The target was a protein-tyrosine-phosphatase from Eubacteriales, a member of the enzyme class that removes phosphate from phosphotyrosine. Its site consisted mostly of loops, with acidic and basic side chains interspersed with a few aromatic rings. All structures and binding outcomes described here were computed, and none came from an assay.

Target sequence: MEVIDFHSHVLPGIDDGSRNIETSIEMLRLSRNAGVDRMIATPHFYADEDRIEHFLEKREHAYQSLIEAVTTENISDTPQLLLGAEVAFFDGIGDADKVDRLTIQGTELLLLEMPFRTWTDEDLLQVKKLIHERQLRIIIAHLERFMKISGNKPYIKKLMELPVTIQINAESLSDWKQGGMLIRMFQKRQAHILGSDCHGVHHRPPNLIEGRQRLEKKAGADILAEIDAYGCQLLGLR

Starting minibinder, 74 residues: GAERLAELFFEDFSPYYDPFRDFIRERRRRGIDGGSAVEILLDYLEWIKERLLPDSYEEEAAAVFAVAARVERE

Predicted complex (target, then binder):
Amino acid sequence: MEVIDFHSHVLPGIDDGSRNIETSIEMLRLSRNAGVDRMIATPHFYADEDRIEHFLEKREHAYQSLIEAVTTENISDTPQLLLGAEVAFFDGIGDADKVDRLTIQGTELLLLEMPFRTWTDEDLLQVKKLIHERQLRIIIAHLERFMKISGNKPYIKKLMELPVTIQINAESLSDWKQGGMLIRMFQKRQAHILGSDCHGVHHRPPNLIEGRQRLEKKAGADILAEIDAYGCQLLGLR
Amino acid sequence: GAERLAELFFEDFSPYYDPFRDFIRERRRRGIDGGSAVEILLDYLEWIKERLLPDSYEEEAAAVFAVAARVERE
């Protein structure tokens, strides 16, 4: 069963994550040495800043630059990379057919970042459109972040009633306020997968393993097997 | 400016960087660009006060004050 990091900013120079190829390479090494088998590169996509075609060109360029450097430096043991996007919610996203191109490579999975404000029923309608009209499989990025927003509890409940996958940031499992509740959500199968949301080496490093260790310590090894099986099934792996 | 503030949040206060980045993006969308570091941080405090639960606001506000202290030394 593969260990999968579903949320990372490892591609060089494309967003607020890794600033250069050298940092990206070290992030890959740290992640692989800690036991990560696959890493989904999910650079930020903001519809108000970029066109999808231009974003895809930048993503491909960053990816090719990184792979070329890995080859030139004879780095033989890195996580297998898949390309996706962390797609920021925007009004009307459920009617924007071009977002179908922002899924994780080879899948219908879209990593969606909900807005950092109190949600509305219209926001939830947009998510329903992504699922039912665009036929996408939605992964909700770092759901725990939006639990800190005043008035969001009923909207989070409604969102979790939809057929969505809930991704939790690994570092949040050690948070003194949220950690215990998030671990219980995994135990109840209300949260499903982890991401590091890594942005560099010294700050916000690839820390998926620390979160996994916290889960194992508090909830046992079977929960990690369930998380890994869920992630493999999402990607069509056996 | 805004870029230096983002660097300080990212480097030393990274759990609070993502809300600050969202705030800066919202300012830009509204055509509010520029301002002193202190003015930007005061606007950010009001922005998170409107959005966060009280305990989360207190944590973020502490990070804002620490960033402000760093900026004043510069």

At the start, helix 2 of the binder supplied many of the contacts. Its arginines paired with the target's Asp16, Asp48 and Glu49, and its Asp18 with the target's Arg145 and Arg204. Helix 3 and the following loop lay against the target's Phe116, Lys148 and Ser150. Each trial altered the best design so far, called the parent, and was compared with it.

Trial 1 checked S56M in silico, and it looked like a large downgrade. The binder's Ser56, in helix 4, had only grazed the target's Lys148 and Lys177. With methionine there, no reliable bound arrangement emerged, so contacts could not explain the loss.

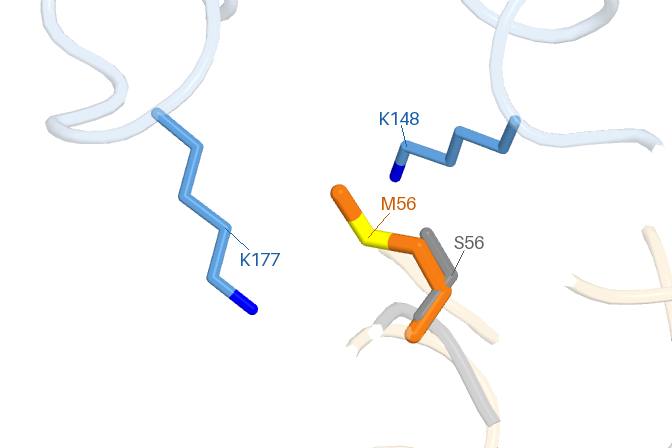
S56M near Lys148 and Lys177, with the old side chain in gray, the new one in orange and target residues in blue. Throughout, dashed lines are the polar contacts of just the one model drawn; the text goes by what most predictions agree on, which may be fewer bonds.

In trial 2, R21L+R25V was predicted to be very harmful to binding. On binder helix 2, Arg21 had formed a salt bridge with target Asp16 and a hydrogen bond with His44, while Arg25 had rested on target Tyr46 and paired with Asp48 and Glu49. The variant could not be placed with confidence. Hydrocarbon side chains cannot replace such charge pairs, a plausible cause, although the two substitutions were not separated.

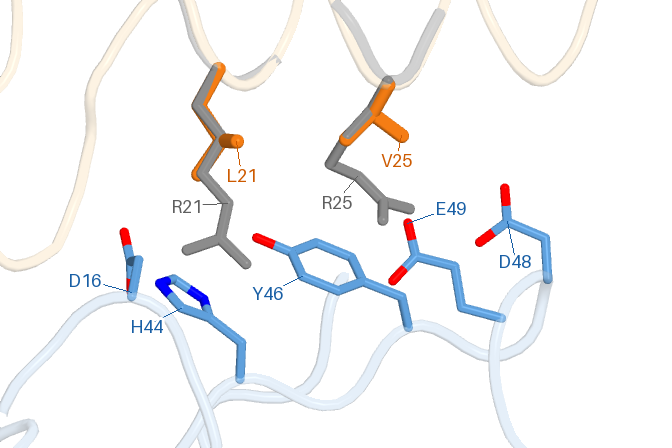
R21L+R25V laid onto the parent's pose, with target Asp16, His44, Tyr46, Asp48 and Glu49.

The short version for S56F, trial 3, was better predicted binding. Where serine had hardly reached, the ring packed against the target's Lys148, Lys177 and Gln178. Lysine has a hydrocarbon stem that can support a ring, but the methionine result argued against hydrophobicity alone as the reason. This variant became the parent.

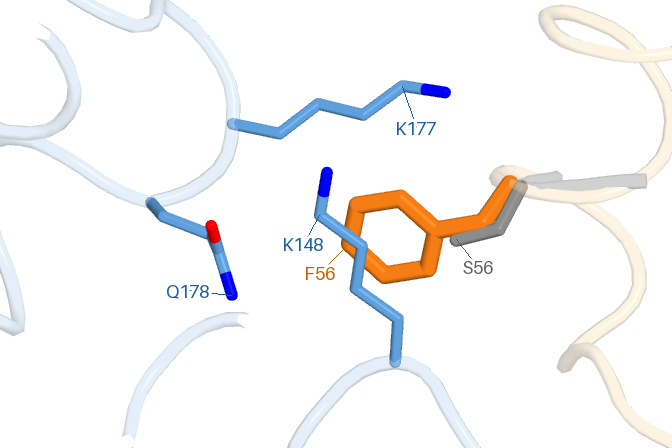
S56F with target Lys148, Lys177 and Gln178.

Bearing F10Q+P19D in trial 4, the binder was predicted to bind more strongly. In helix 1, Gln10 kept only faint contacts where phenylalanine had leaned on target His199. In helix 2, Asp19 preserved proline's contact with target Phe116 and added salt bridges to Arg145 and Lys148. The binder's Asp22 and Glu60 also gained bridges to those two residues, respectively. This acidic network offered a reasonable explanation, though the trial could not divide the credit. Both substitutions were carried forward.

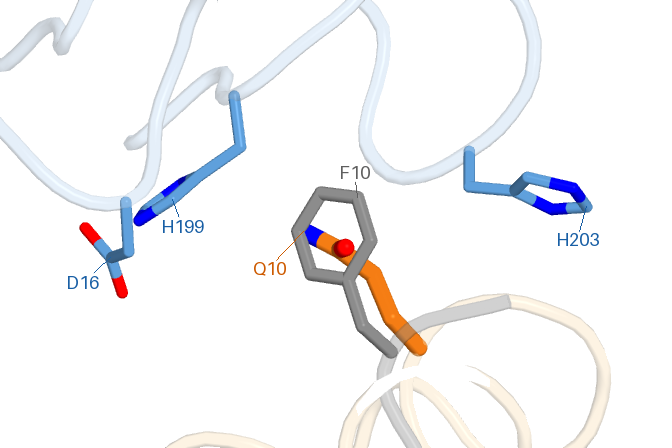
F10Q with target Asp16, His199 and His203.

Trial 5 checked I24V computationally, and it looked like a wash. Neither isoleucine nor the smaller valine at this helix 2 position made a lasting contact with the target. The parent kept Ile24.

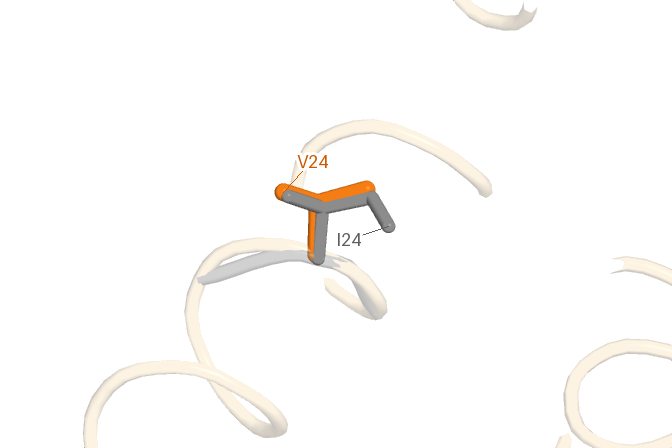
I24V, with no target residue near enough to draw.

For predicted binding, F56V in trial 6 was inconsequential. Valine still touched target Lys148 but gave up Lys177 and Gln178, while binder Leu52 regained contact with target Phe116. The ring's wider reach therefore seemed dispensable in this parent, which nevertheless retained Phe56.

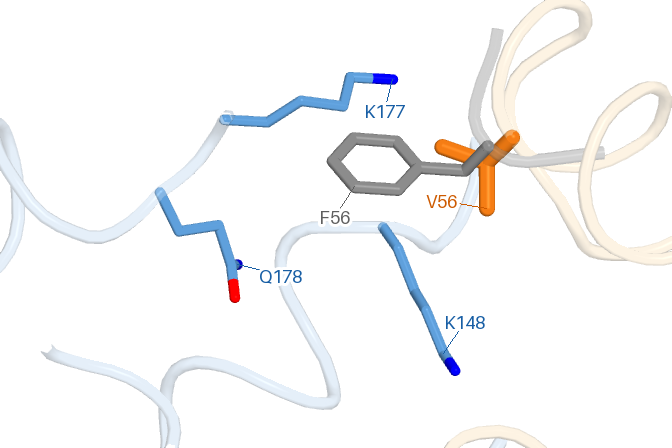
F56V with target Lys148, Lys177 and Gln178.

For Y17H+L53Y, trial 7, the short version was much worse modelled binding. Tyr17 in binder helix 2 had packed against and hydrogen-bonded to target Asp16, whereas histidine bonded to Arg204 instead. In the binder's loop, Tyr53 kept leucine's contacts and extended to the target's Ile149, Gly151 and Lys153. Either losing the Asp16 contact or fitting a larger ring into the loop may have been costly. Added contacts did not guarantee a better design.

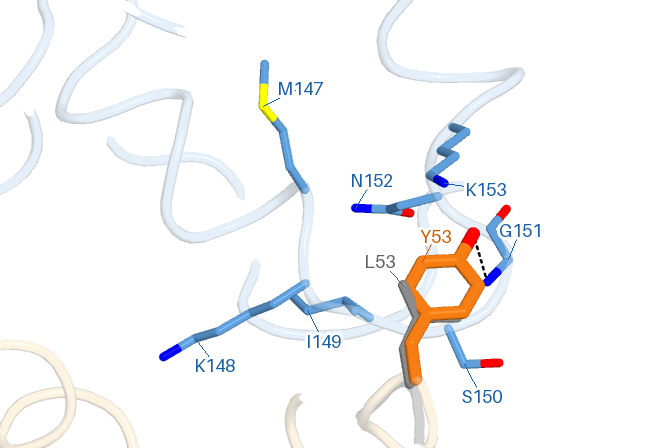
L53Y beside the target stretch from Met147 to Lys153.

With L52Q in trial 8, the binder was expected to bind far less strongly. This loop residue still lay against target Lys148 and gained a backbone hydrogen bond with Ser150. Farther away, binder Glu11 lost its packing against target His203, and binder Asp19 against target Phe116. A polar amide may have supported the loop less well than leucine, but the local contacts did not account for so large a drop.

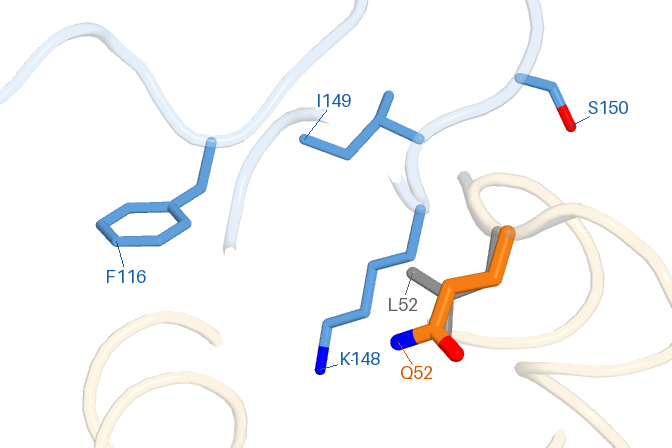
L52Q with target Phe116, Lys148, Ile149 and Ser150.

Trial 9 modelled D19I+F56M, which looked like a major downgrade. Binder Ile19 made no stable contact, forfeiting aspartate's hold on the target's Phe116, Arg145 and Lys148, and the bridge from binder Glu60 to Lys148 vanished too. Met56 still met target Lys148 and Lys177. The lost charge pairs were a likely cause, but methionine had already fared badly alone and could have contributed.

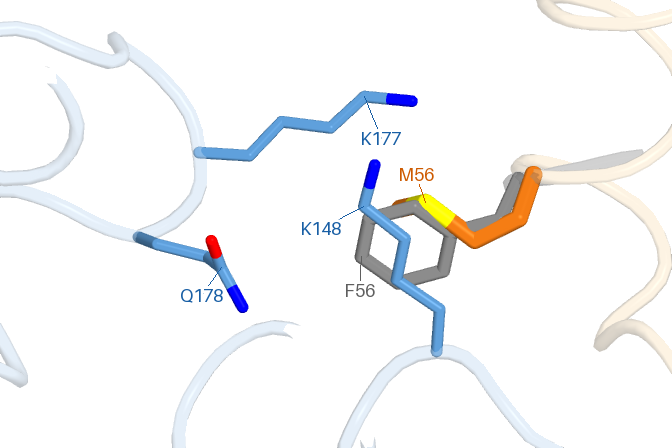
F56M with target Lys148, Lys177 and Gln178.

In trial 10, D22R was harmful to computed binding. Asp22, on binder helix 2, had paired with target Arg145 while sitting near the like-charged Glu113. Arginine reversed this, pairing with Glu113 and touching Phe116 but bringing positive charge beside Arg145. The bridges from binder Asp19 to target Arg145 and from binder Arg21 to target Asp16 were also lost. Between two oppositely charged neighbours, satisfying Arg145 appeared to matter more.

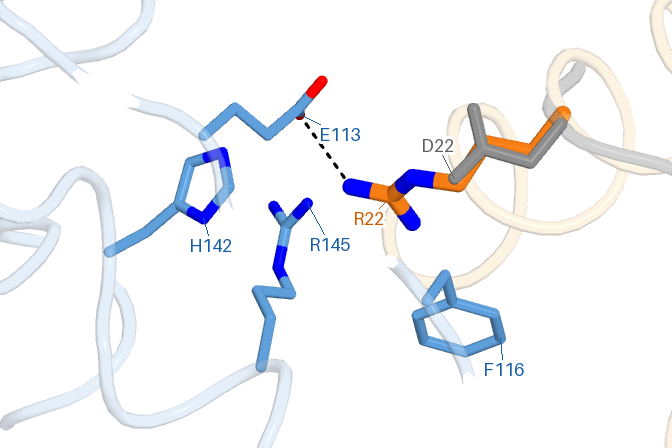
D22R with target Glu113, Phe116, His142 and Arg145.

In brief, S14P+F56A+R70I in trial 11 meant better predicted binding. Binder Pro14 lay against target Arg204 as serine had, Ala56 only brushed target Lys148, and position 70 in helix 4 had no steady partner before or after. Binder Leu52 regained target Phe116, while backbone hydrogen bonds to target His203 and Lys177 disappeared. Proline can stiffen the beginning of a helix, but the contacts did not explain the gain or single out a substitution. All three passed into the new parent.

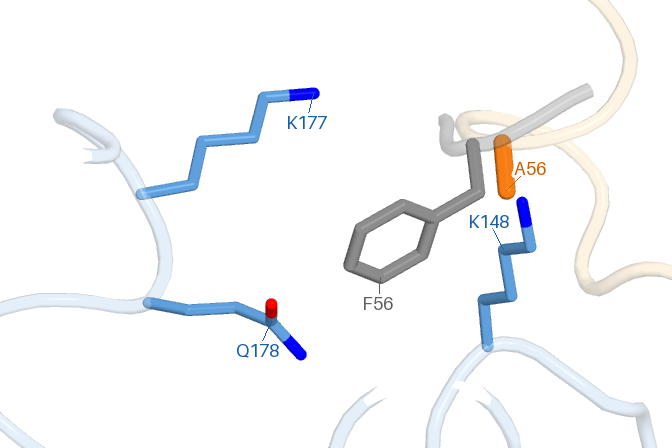
F56A with target Lys148, Lys177 and Gln178.

Carrying D19E in trial 12, the binder was predicted to bind less strongly. Glutamate kept the contacts with target Phe116 and Lys148 but lost the bridge to Arg145, and binder Glu60 let go of Lys148. Since the charge was unchanged, the extra methylene probably put the carboxylate out of position to serve both basic residues.

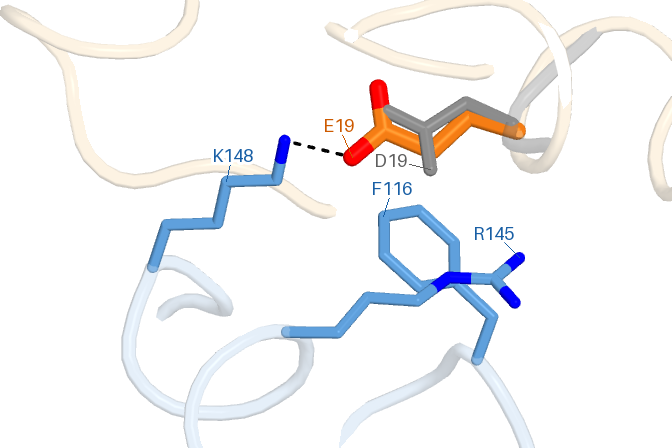
D19E with target Phe116, Arg145 and Lys148.

Trial 13 checked E60M in silico, and it looked like a severe downgrade. Glu60 in binder helix 4 had formed a salt bridge with target Lys148, whereas neutral methionine found no lasting partner. Binder Asp19 also lost target Phe116 and Arg145, suggesting that the acids on the two helices worked as a connected network.

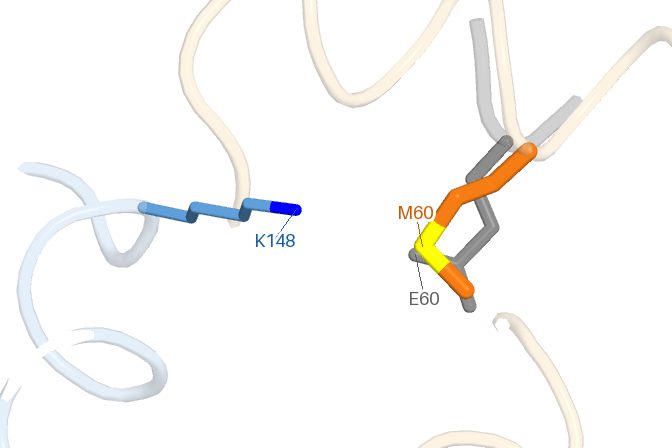
E60M with target Lys148.

For modelled binding, D19I+R21Y+R51W in trial 14 was very harmful. Besides removing the Asp19 bridges, it replaced binder Arg21, which in this parent engaged the target's Asp16, Glu113, His44 and Tyr46. It also replaced Arg51 in helix 3, which hydrogen-bonded to the target backbone at Phe116 and, through its own backbone, at Ser150. No dependable complex was obtained, so the damage could not be assigned to any one change.

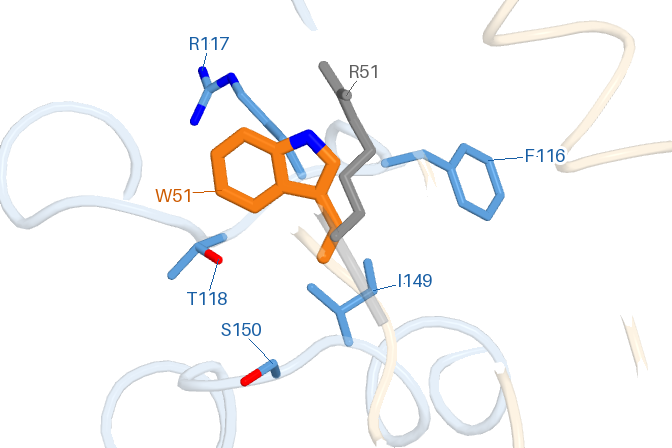
R51W with target Phe116, Arg117, Thr118, Ile149 and Ser150.

The short version for D12Y+D19P, trial 15, was that predicted binding fell sharply. Position 12 in binder helix 1 had no stable target contact with either side chain. Pro19 still touched target Phe116 but could not pair with Arg145 or Lys148, and the binder's Glu60 bridge disappeared again. The contacts pointed to position 19, without excluding an effect of the tyrosine.

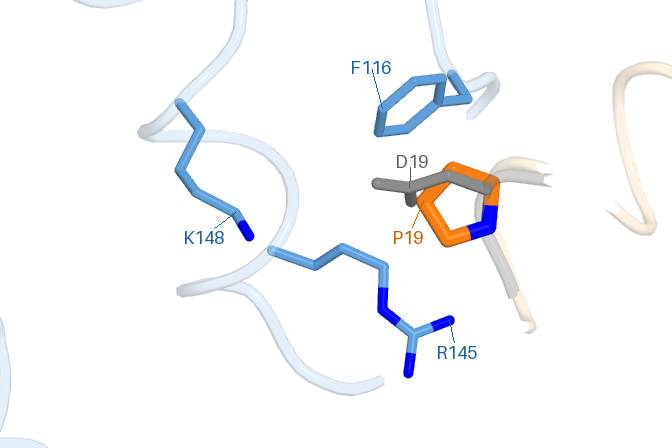
D19P with target Phe116, Arg145 and Lys148.

Bearing D18L+R25F+L53A in trial 16, the binder was expected to bind much less strongly. Leu18 traded aspartate's salt bridge with target Arg204 and backbone hydrogen bond with Arg145 for simple packing. Phe25 kept target Tyr46 but lost Asp48 and Glu49, and Ala53 retained only the backbone bond to target Lys148. Binder Tyr17 also left target Asp16. Removing an acid from beside the target's Asp16 and Asp197 might have eased repulsion, but apparently too little to offset the combined losses.

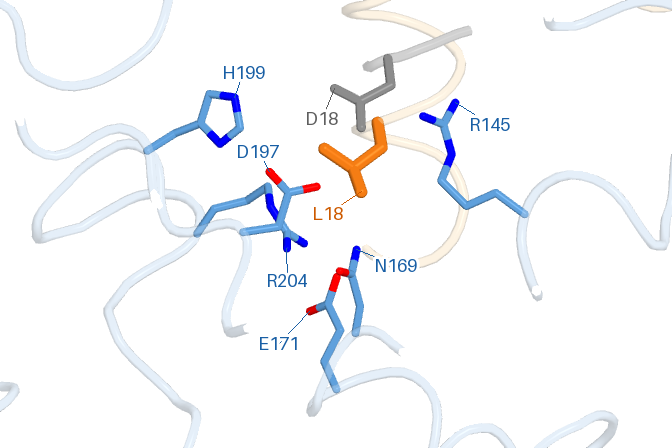
D18L with target Arg145, Asn169, Glu171, Asp197, His199 and Arg204.

Trial 17 modelled D19P alone, and it looked like a large downgrade. Proline again kept target Phe116 while the bridges to Arg145 and Lys148 were lost, along with the one from binder Glu60. This reversal isolated position 19 and supported the inference that aspartate had contributed to the gain in trial 4.

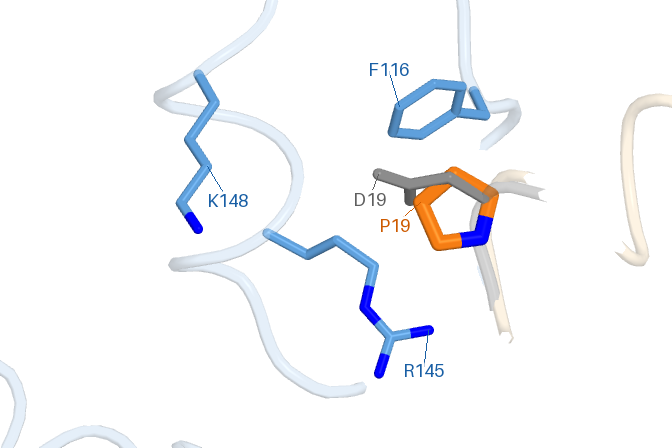
D19P beside target Phe116, Arg145 and Lys148.

In trial 18, D22W+D55Q was very harmful to predicted binding. Binder Trp22 spread over the target's Ala88, Glu113, Pro115 and Phe116 and hydrogen-bonded to Glu113, but target Arg145 lost its bridges from binder positions 19 and 22. Position 55 in helix 4 only skimmed target Lys177 in either form. As with D22R, new contacts seemed a poor exchange for pairing with Arg145, although D55Q was not tested separately.

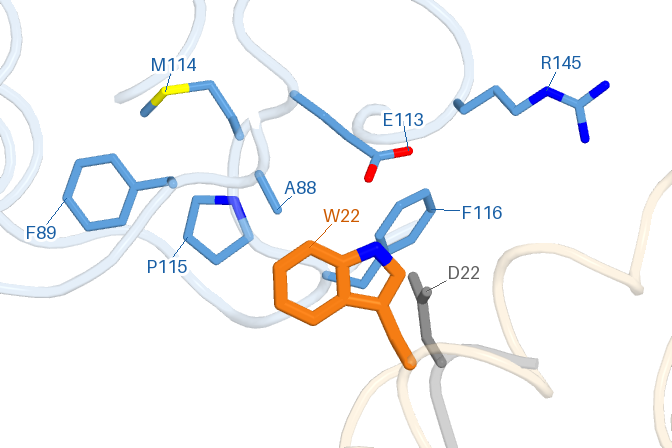
D22W with target residues including Ala88, Glu113, Pro115, Phe116 and Arg145.

The best design overall came from trial 11 and carried F10Q+S14P+P19D+S56A+R70I relative to the start. It was predicted to bind far better than the starting design, with a confidently modelled interface.

Final sequence: GAERLAELFQEDFPPYYDDFRDFIRERRRRGIDGGSAVEILLDYLEWIKERLLPDAYEEEAAAVFAVAAIVERE

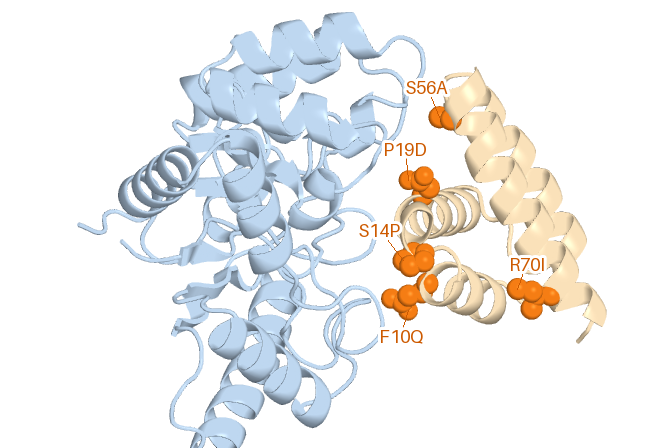
The final complex, with the target in pale blue, the binder in pale orange and side chains that differ from the start as orange spheres.

Above all, the predictions favored binder acids around the target's Arg145 and Lys148: aspartate at 19, where even glutamate fell short, aspartate at 22 and glutamate at 60. They also favored leucine over glutamine at 52, beside target Phe116 and Lys148. Evidence from combined substitutions, and so less certain, supported keeping the binder's Arg21 and Arg25 against the target's acidic residues, Tyr17 against target Asp16, Asp18 against target Arg204, and Arg51 and Leu53 near target Ser150.

Binder position 24 tolerated valine, and position 56 accommodated phenylalanine, valine or, alongside other changes, alanine, although both designs with methionine there fared badly. The main thing to avoid, according to these predictions, was trading a well-placed charge pair for hydrophobic bulk, even when the larger side chain touched more of the target.